The starting design is an 84-residue minibinder that rests mainly its second helix against the strands and loops of a DUF1508 domain-containing protein from Streptomyces. All structures and outcomes here are computed predictions, and none is an experimental measurement.

Target sequence: MTVTKDVDGADGGERPDTSGARCRIDVDADGAYSWRVVAQNGRVVAVSARPYGEYGHCRSAFETLCRDHAELAGAVQHTAGGNGWMWLLRDAAGGVVAVSARPYERHSTCRAAWQRFRALLTDMVEVTGSCP

Starting design: QMSQEEFLDSLPGLSPKTRFDLSTAFIWALVGLFLSKERIKKIVKRAAKPLKKAMKDPKLKRFVKYLAKVLGFPDSEEFEKLLQ

Predicted complex (target, then binder):
């Protein structure tokens, strides 16, 4: 069970973008696992870019992302169809490991969302103690 | 402009698992990540009742058409057949 705190004021001011974020791992109808990062206010901010065959593989992939995110290449690109922007993280082989959970209307907003996500990952490593 | 989360929240009868699968497929399609057409069809069929109902509301219908286009159904005929 993942503990969540919903401290979001509906029309609220700025919130810290640290602590309280959590990773959810869910399985689809075909038995494939994927992870999502859920912000303190309950909004999904990032999604794994591939399915995993087992829970443990999915969890390990997320823990590796938390440890190694500074080594990954971030990019902001147009959505398919060109109506918005999404950010992606790529590993050294060029494989996409994580993507934003929604499109953004502006490049600058998308880039800011990517920067906030990296800050969340840093805080989650500290909280989870994920490095063996 | 309606977000995908607002759209999904407005679909009564969408099971959490189907919501999760549909959201994931949409997100991956937006960035050009591959999902097989067969898997997308299975997900859409699981969501057929709420999607068919959404087609009756003009605001939601617009998003349904956008969703279909992103998922690889640019002509509504094939997509609407899946909802039957």
């Amino acid at each position: 069970m993942t503990v969540t705190k919903d401290v979001d004021g509906a029309d609220g001011g700025e919130r810290p973008d640290t602590s309280g974020a959590r990773c959810r791992i869910d399985v689809d109808a075909d038995g494939a696992y994927s992870w999502r990062v859920v912000a303190q206010n309950g909004r999904v901010v990032a999604v794994s870019a591939r399915p995993y065959g087992e829970y443990g593989h999915c969890r390990s992939a997320f823990e590796t992302l938390c440890r190694d995110h500074a080594e990954l290449a971030g990019a902001v690109q147009h959505t398919a169809g060109g109506n918005g922007w999404m950010w992606l993280l790529r590993d050294a082989a060029g494989g996409v490991v994580a993507v934003s959970a929604r499109p953004y209307e502006r490049h600058s907003t998308c880039r800011a969302a990517w920067q906030r996500f990296r800050a969340l990952l840093t805080d989650m490593v500290e909280v989870t103690g994920s490095c063996p | 402009q309606m977000s995908q989360e607002e759209f999904l929240d407005s679909l009564p009868g969408l099971s959490p698992k189907t919501r999760f699968d549909l959201s994931t497929a949409f997100i991956w399609a937006l960035v050009g990540l591959f999902l097989s057409k067969e898997r997308i069809k299975k997900i859409v069929k699981r969501a057929a009742k709420p999607l068919k109902k959404a087609m009756k509301d003009p605001k939601l219908k617009r998003f349904v058409k956008y969703l279909a286009k992103v998922l690889g159904f640019p002509d509504s005929e094939e997509f609407e057949k899946l909802l039957q």

At one end of this helix, binder Phe20 lies against target Asp26 and Arg36, and binder Ser23 and Thr24 hydrogen-bond to that arginine. Further along, binder Ile27, Trp28, Leu30 and Val31 cover a surface that includes target Val47, Ala49, Met86 and Ala101. Each design below is compared with the template, the best design up to that point.

The first change is W28F. The binder's tryptophan hydrogen-bonds to the backbone of target Ser48 and rests on Ala49, Arg50 and Pro51. The design ranks far lower than the template. Phenylalanine touches only Ser48 and Ala49, and the loss of both reach and a hydrogen-bond donor probably accounts for the drop.

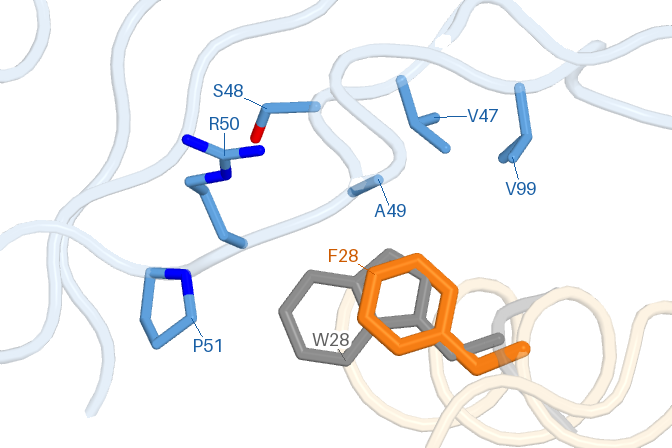
W28F beside target Ser48 to Pro51, with the old side chain gray, the new one orange and target residues blue. Here and below, any dashes link polar atoms that lie close in one sampled model; some don't hold up in repeat predictions, and the text doesn't count them.

K42E reverses the charge of a lysine in the binder's third helix that has no consistent contact with the target. It is computed to be unfavorable. The glutamate finds no steady partner either, and the binder adopts a different pose, which the local contacts do not explain.

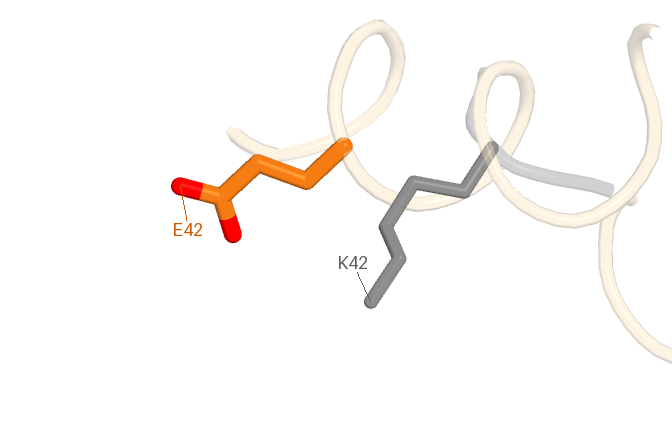
K42E, with the old binder laid onto the new pose and no target residue close enough to draw.

W28R replaces the tryptophan that spans target Ser48 to Pro51 with arginine. This design outperforms the starting one in silico and becomes the template. Arginine hydrogen-bonds to target Ser34 and Ser48 and to the backbone of Ser48, Ala49 and Arg50. Its several donors appear to suit this cluster of oxygen atoms, enough to offset the loss of the binder's hydrogen bonds to target Arg36 and its salt bridge to target Asp28.

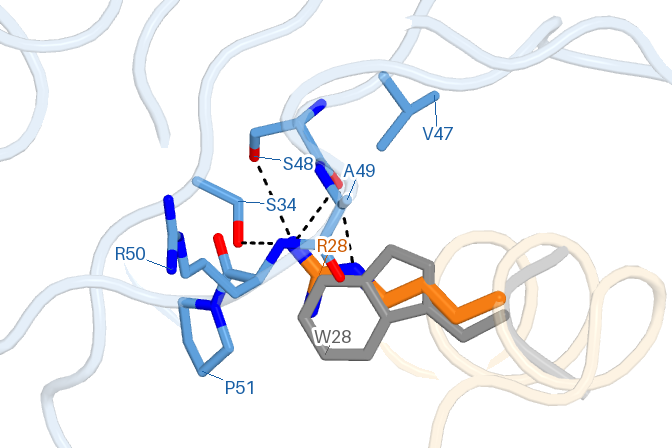
W28R beside target Ser34 and Val47 to Pro51.

In K17V, a short branched side chain replaces a second-helix lysine lying against target Asp28 and Ala29. The design underperforms by a wide margin, and no reliable binding pose is predicted. The lysine's length or its positive charge near an acidic residue may matter.

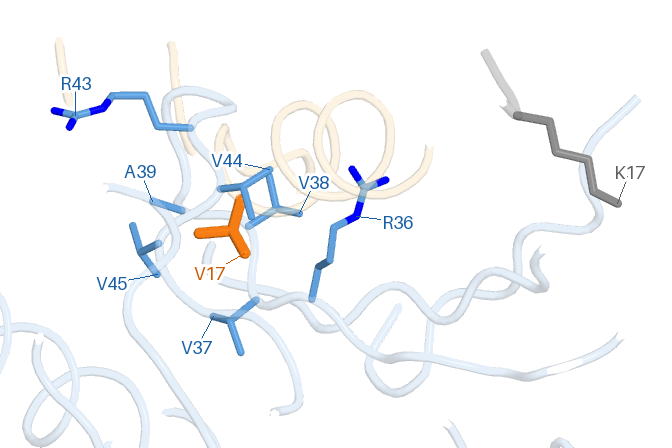
K17V laid onto the earlier pose, near target Arg36 to Ala39 and Arg43 to Val45.

D21A removes a binder aspartate that hydrogen-bonds to the backbone of target Ala29 but presses against the like-charged target Asp28. It ranks higher and is carried forward alongside W28R. Alanine only grazes Asp28, so relief of charge repulsion is the likely benefit. Nearby, binder Phe20 gains contact with target Val27, and binder Arg46 takes over from Arg39 in a salt bridge with target Asp30.

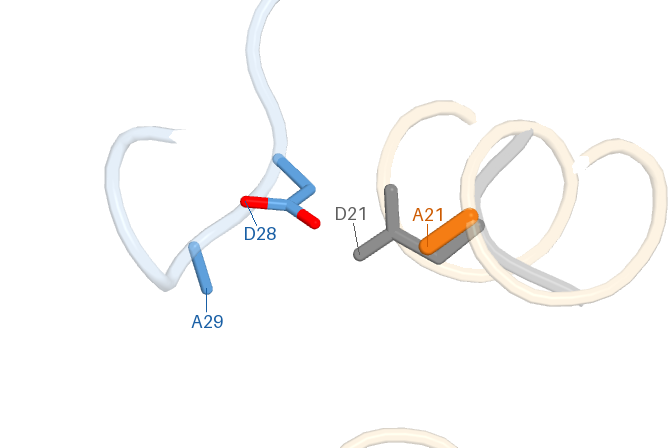
D21A beside target Asp28 and Ala29.

A29P places proline in the binder's second helix, where alanine brushes target Ala80. The change is computed to be strongly unfavorable, leaving the binder without a dependable pose. Proline cannot donate a helical backbone hydrogen bond, and it probably distorts the segment carrying binder Arg28 and Leu30.

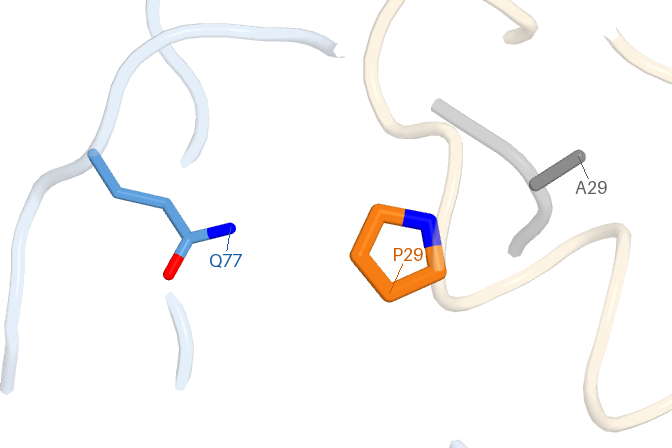
A29P laid onto the earlier pose, near target Gln77.

I27T puts a smaller, polar residue where the binder's isoleucine contacts target Val47 and Ala101. The result outperforms the template in silico, and Thr27 joins Ala21 and Arg28 in the new template. Threonine still rests on Ala101 and now hydrogen-bonds to its backbone, while binder Gln4 loses its own bond there. Supplying that bond from the main contact helix may be worth more than the lost hydrophobic contact with Val47.

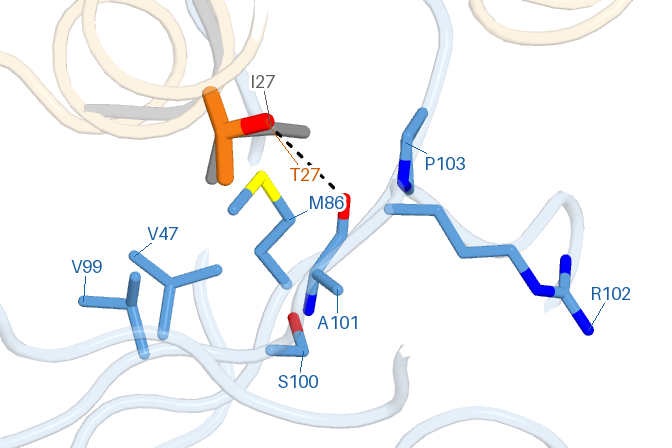
I27T beside target Val47, Met86 and Val99 to Pro103.

R28K keeps the positive charge of the binder arginine that bonds to target Ser34 and Ser48 to Arg50. This design ranks much lower. Of that network, lysine retains only a backbone hydrogen bond and a contact with Ala49. Charge alone seems insufficient, since a single amino group cannot span as many acceptors as the broad guanidinium group.

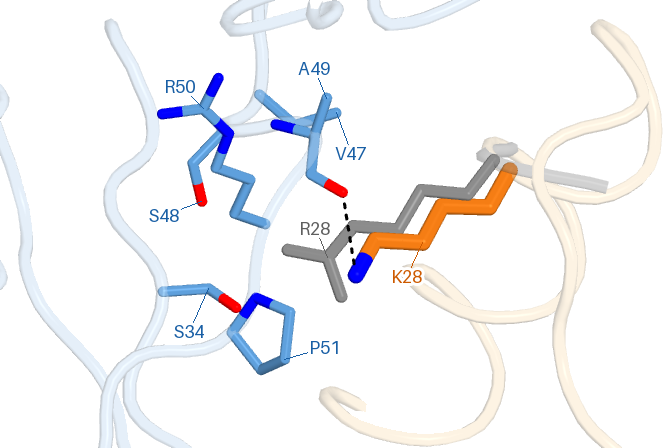
R28K beside target Ser34 and Val47 to Pro51.

K17H alters the binder lysine that, in the present template, lightly touches target Val27 and Asp28. It underperforms severely in silico. Histidine gains a hydrogen bond to the Val27 backbone, but binder Phe20 and Ala21 both lose contact with target Asp28. As with valine, the new side chain is shorter and largely uncharged, which may suit this acidic edge poorly.

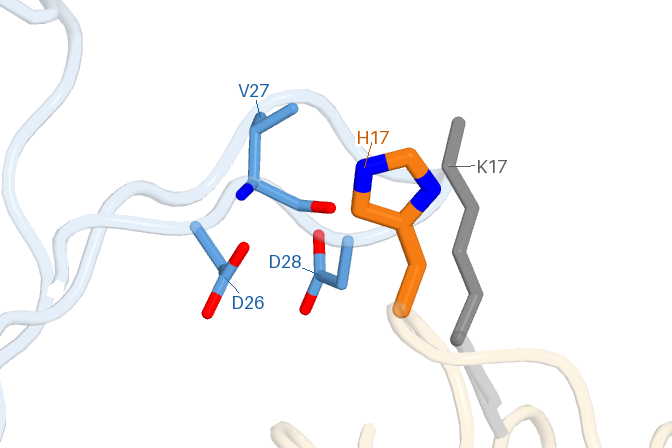
K17H beside target Asp26, Val27 and Asp28.

With R28V, a small hydrophobic residue replaces the binder arginine reaching target Ser34 and Ser48 to Arg50. The design ranks far below the template, and its placement on the target is uncertain. Valine has neither the length nor the donors for those hydrogen bonds, which presumably anchor the helix.

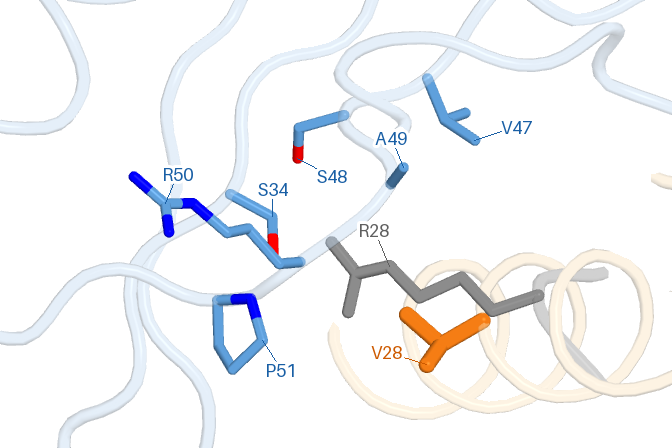
R28V beside target Ser34 and Val47 to Pro51.

V70I adds a methyl group to a valine in the binder's fourth helix that just reaches target Ala80. The ranking is essentially unchanged, and the template keeps valine. Isoleucine makes fuller contact with Ala80, but this peripheral packing appears to contribute little.

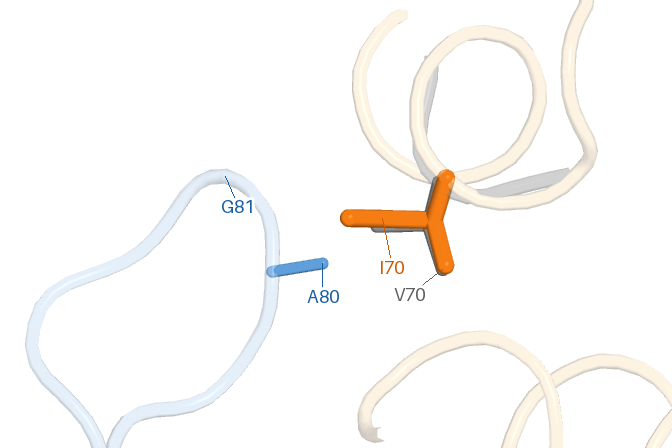
V70I beside target Ala80 and Gly81.

R39F exchanges a third-helix arginine, now only in marginal contact with target Asp30 and Ala32, for an aromatic ring. It is computed to be highly unfavorable. Phenylalanine lies against both residues, while binder Val31 loses contact with target Leu88. A nonpolar ring is probably a poor neighbor for the aspartate, and it removes a complementary charge.

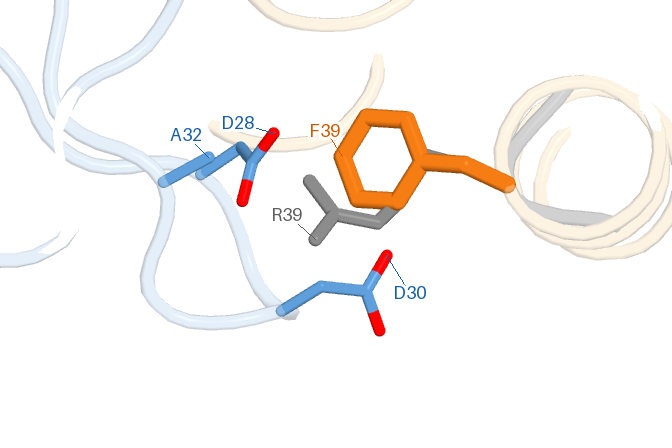
R39F beside target Asp28, Asp30 and Ala32.

K17F sets a phenylalanine in place of the binder lysine that skims target Val27 and Asp28. The design ranks far lower and yields no trustworthy pose. The results with valine, histidine and phenylalanine together suggest a need for a flexible, positive side chain, although the lysine's sparse contacts do not explain so large an effect.

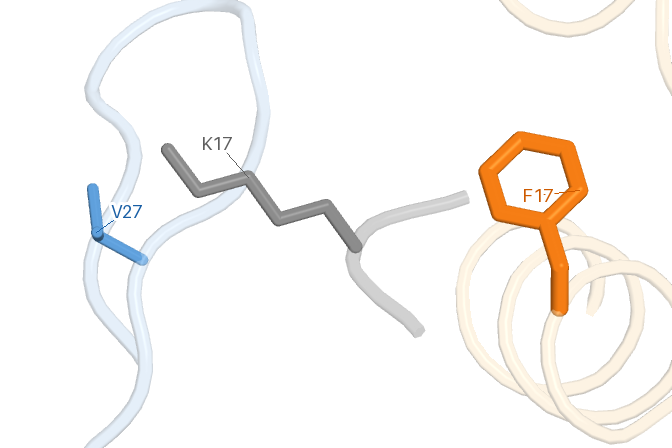
K17F laid onto the earlier pose, near target Val27.

V31I slightly enlarges the binder valine nestled among target Gln77, Met86 and Leu88. It underperforms the template in silico. Isoleucine keeps all three contacts and adds a backbone hydrogen bond to Gln77, but binder Leu35 parts from target Pro51. The extra bulk may shift the neighboring loop, though the contacts give no clear cause.

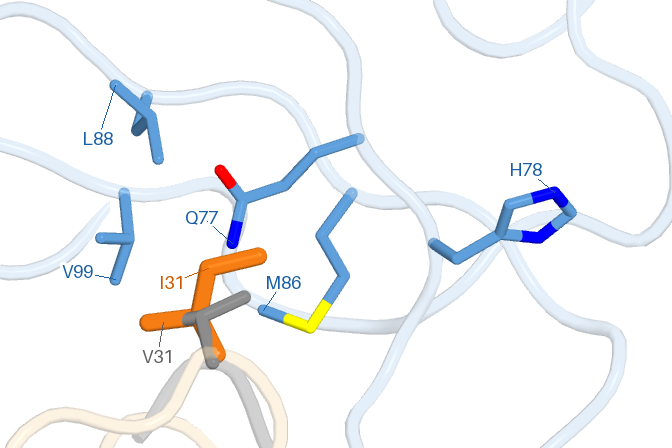
V31I beside target Gln77, His78, Met86, Leu88 and Val99.

V31F introduces a much larger side chain at the same site, where valine meets target Gln77, Met86 and Leu88. This change is computed to be very unfavorable. The ring contacts Met86 and Val99 but leaves Gln77 and Leu88, and binder Leu30 loses target Thr79. Taken with V31I, this suggests a hollow that valine already fills.

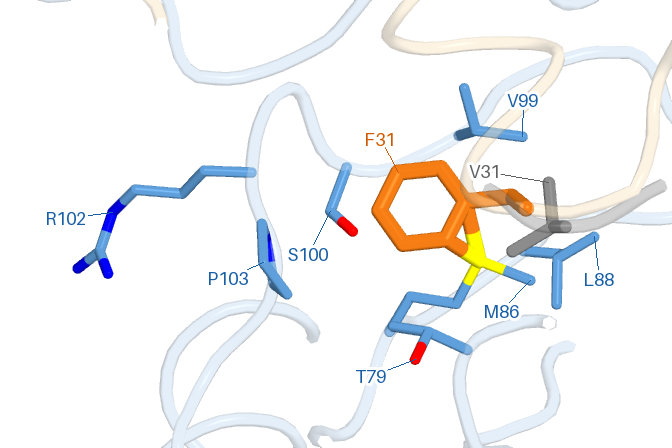
V31F beside target Thr79, Met86, Leu88 and Val99.

T27R puts a long, charged side chain in place of the binder threonine that rests on target Ala101 and bonds to its backbone. The design ranks much lower. Arginine preserves that bond and extends across target Val44 and Val47, while binder Val31 loses target Leu88. Holding a bulky charge against these nonpolar residues probably costs more than the added contact returns.

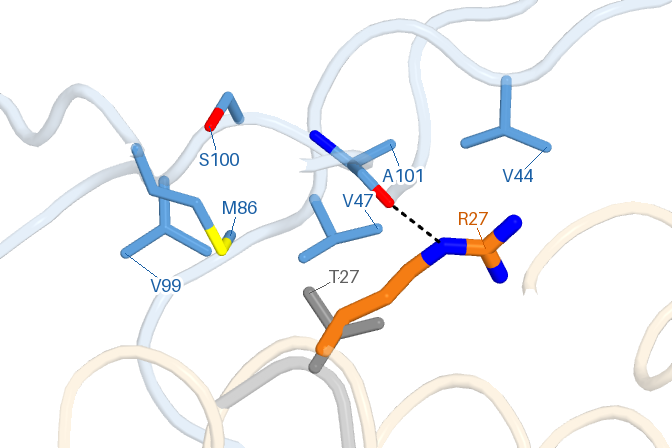
T27R beside target Val44, Val47, Met86 and Ala101.

The best design overall is D21A+I27T+W28R, which ranks far higher than the starting design and has a confidently predicted interface.

Final sequence: QMSQEEFLDSLPGLSPKTRFALSTAFTRALVGLFLSKERIKKIVKRAAKPLKKAMKDPKLKRFVKYLAKVLGFPDSEEFEKLLQ

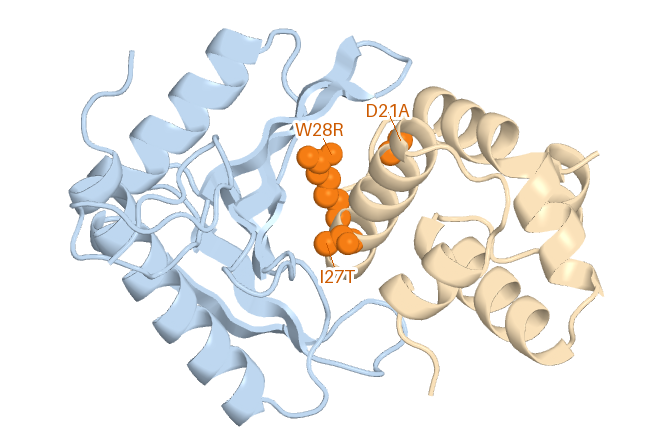
The final complex, with the target pale blue, the binder pale orange and the side chains that differ from the start as orange spheres.

Against this target, the predictions favor an unbroken second helix that combines well-placed hydrogen bonds with closely fitted nonpolar contacts. Binder position 28 favors arginine, whose donors reach target Ser34 and Ser48 to Arg50. Position 27 suits a small polar residue, threonine, bonded to the target Ala101 backbone, and position 31 suits valine against target Gln77, Met86 and Leu88. Near the acidic target Asp28 and Asp30, the preference is for a small neutral residue at binder position 21 and for keeping Lys17 and Arg39. Binder Phe20, Leu30, Leu33, Leu35 and Arg46 complete the modelled interface, though none was varied.

The predictions disfavor negative charge at binder positions 21 and 42, proline at 29, a long charged side chain at 27, extra bulk at 31, and lysine, phenylalanine or valine at 28. Added contact is not enough in itself, as positions 27, 39 and 70 show: the side chain's size and chemistry also need to match the patch of target it faces.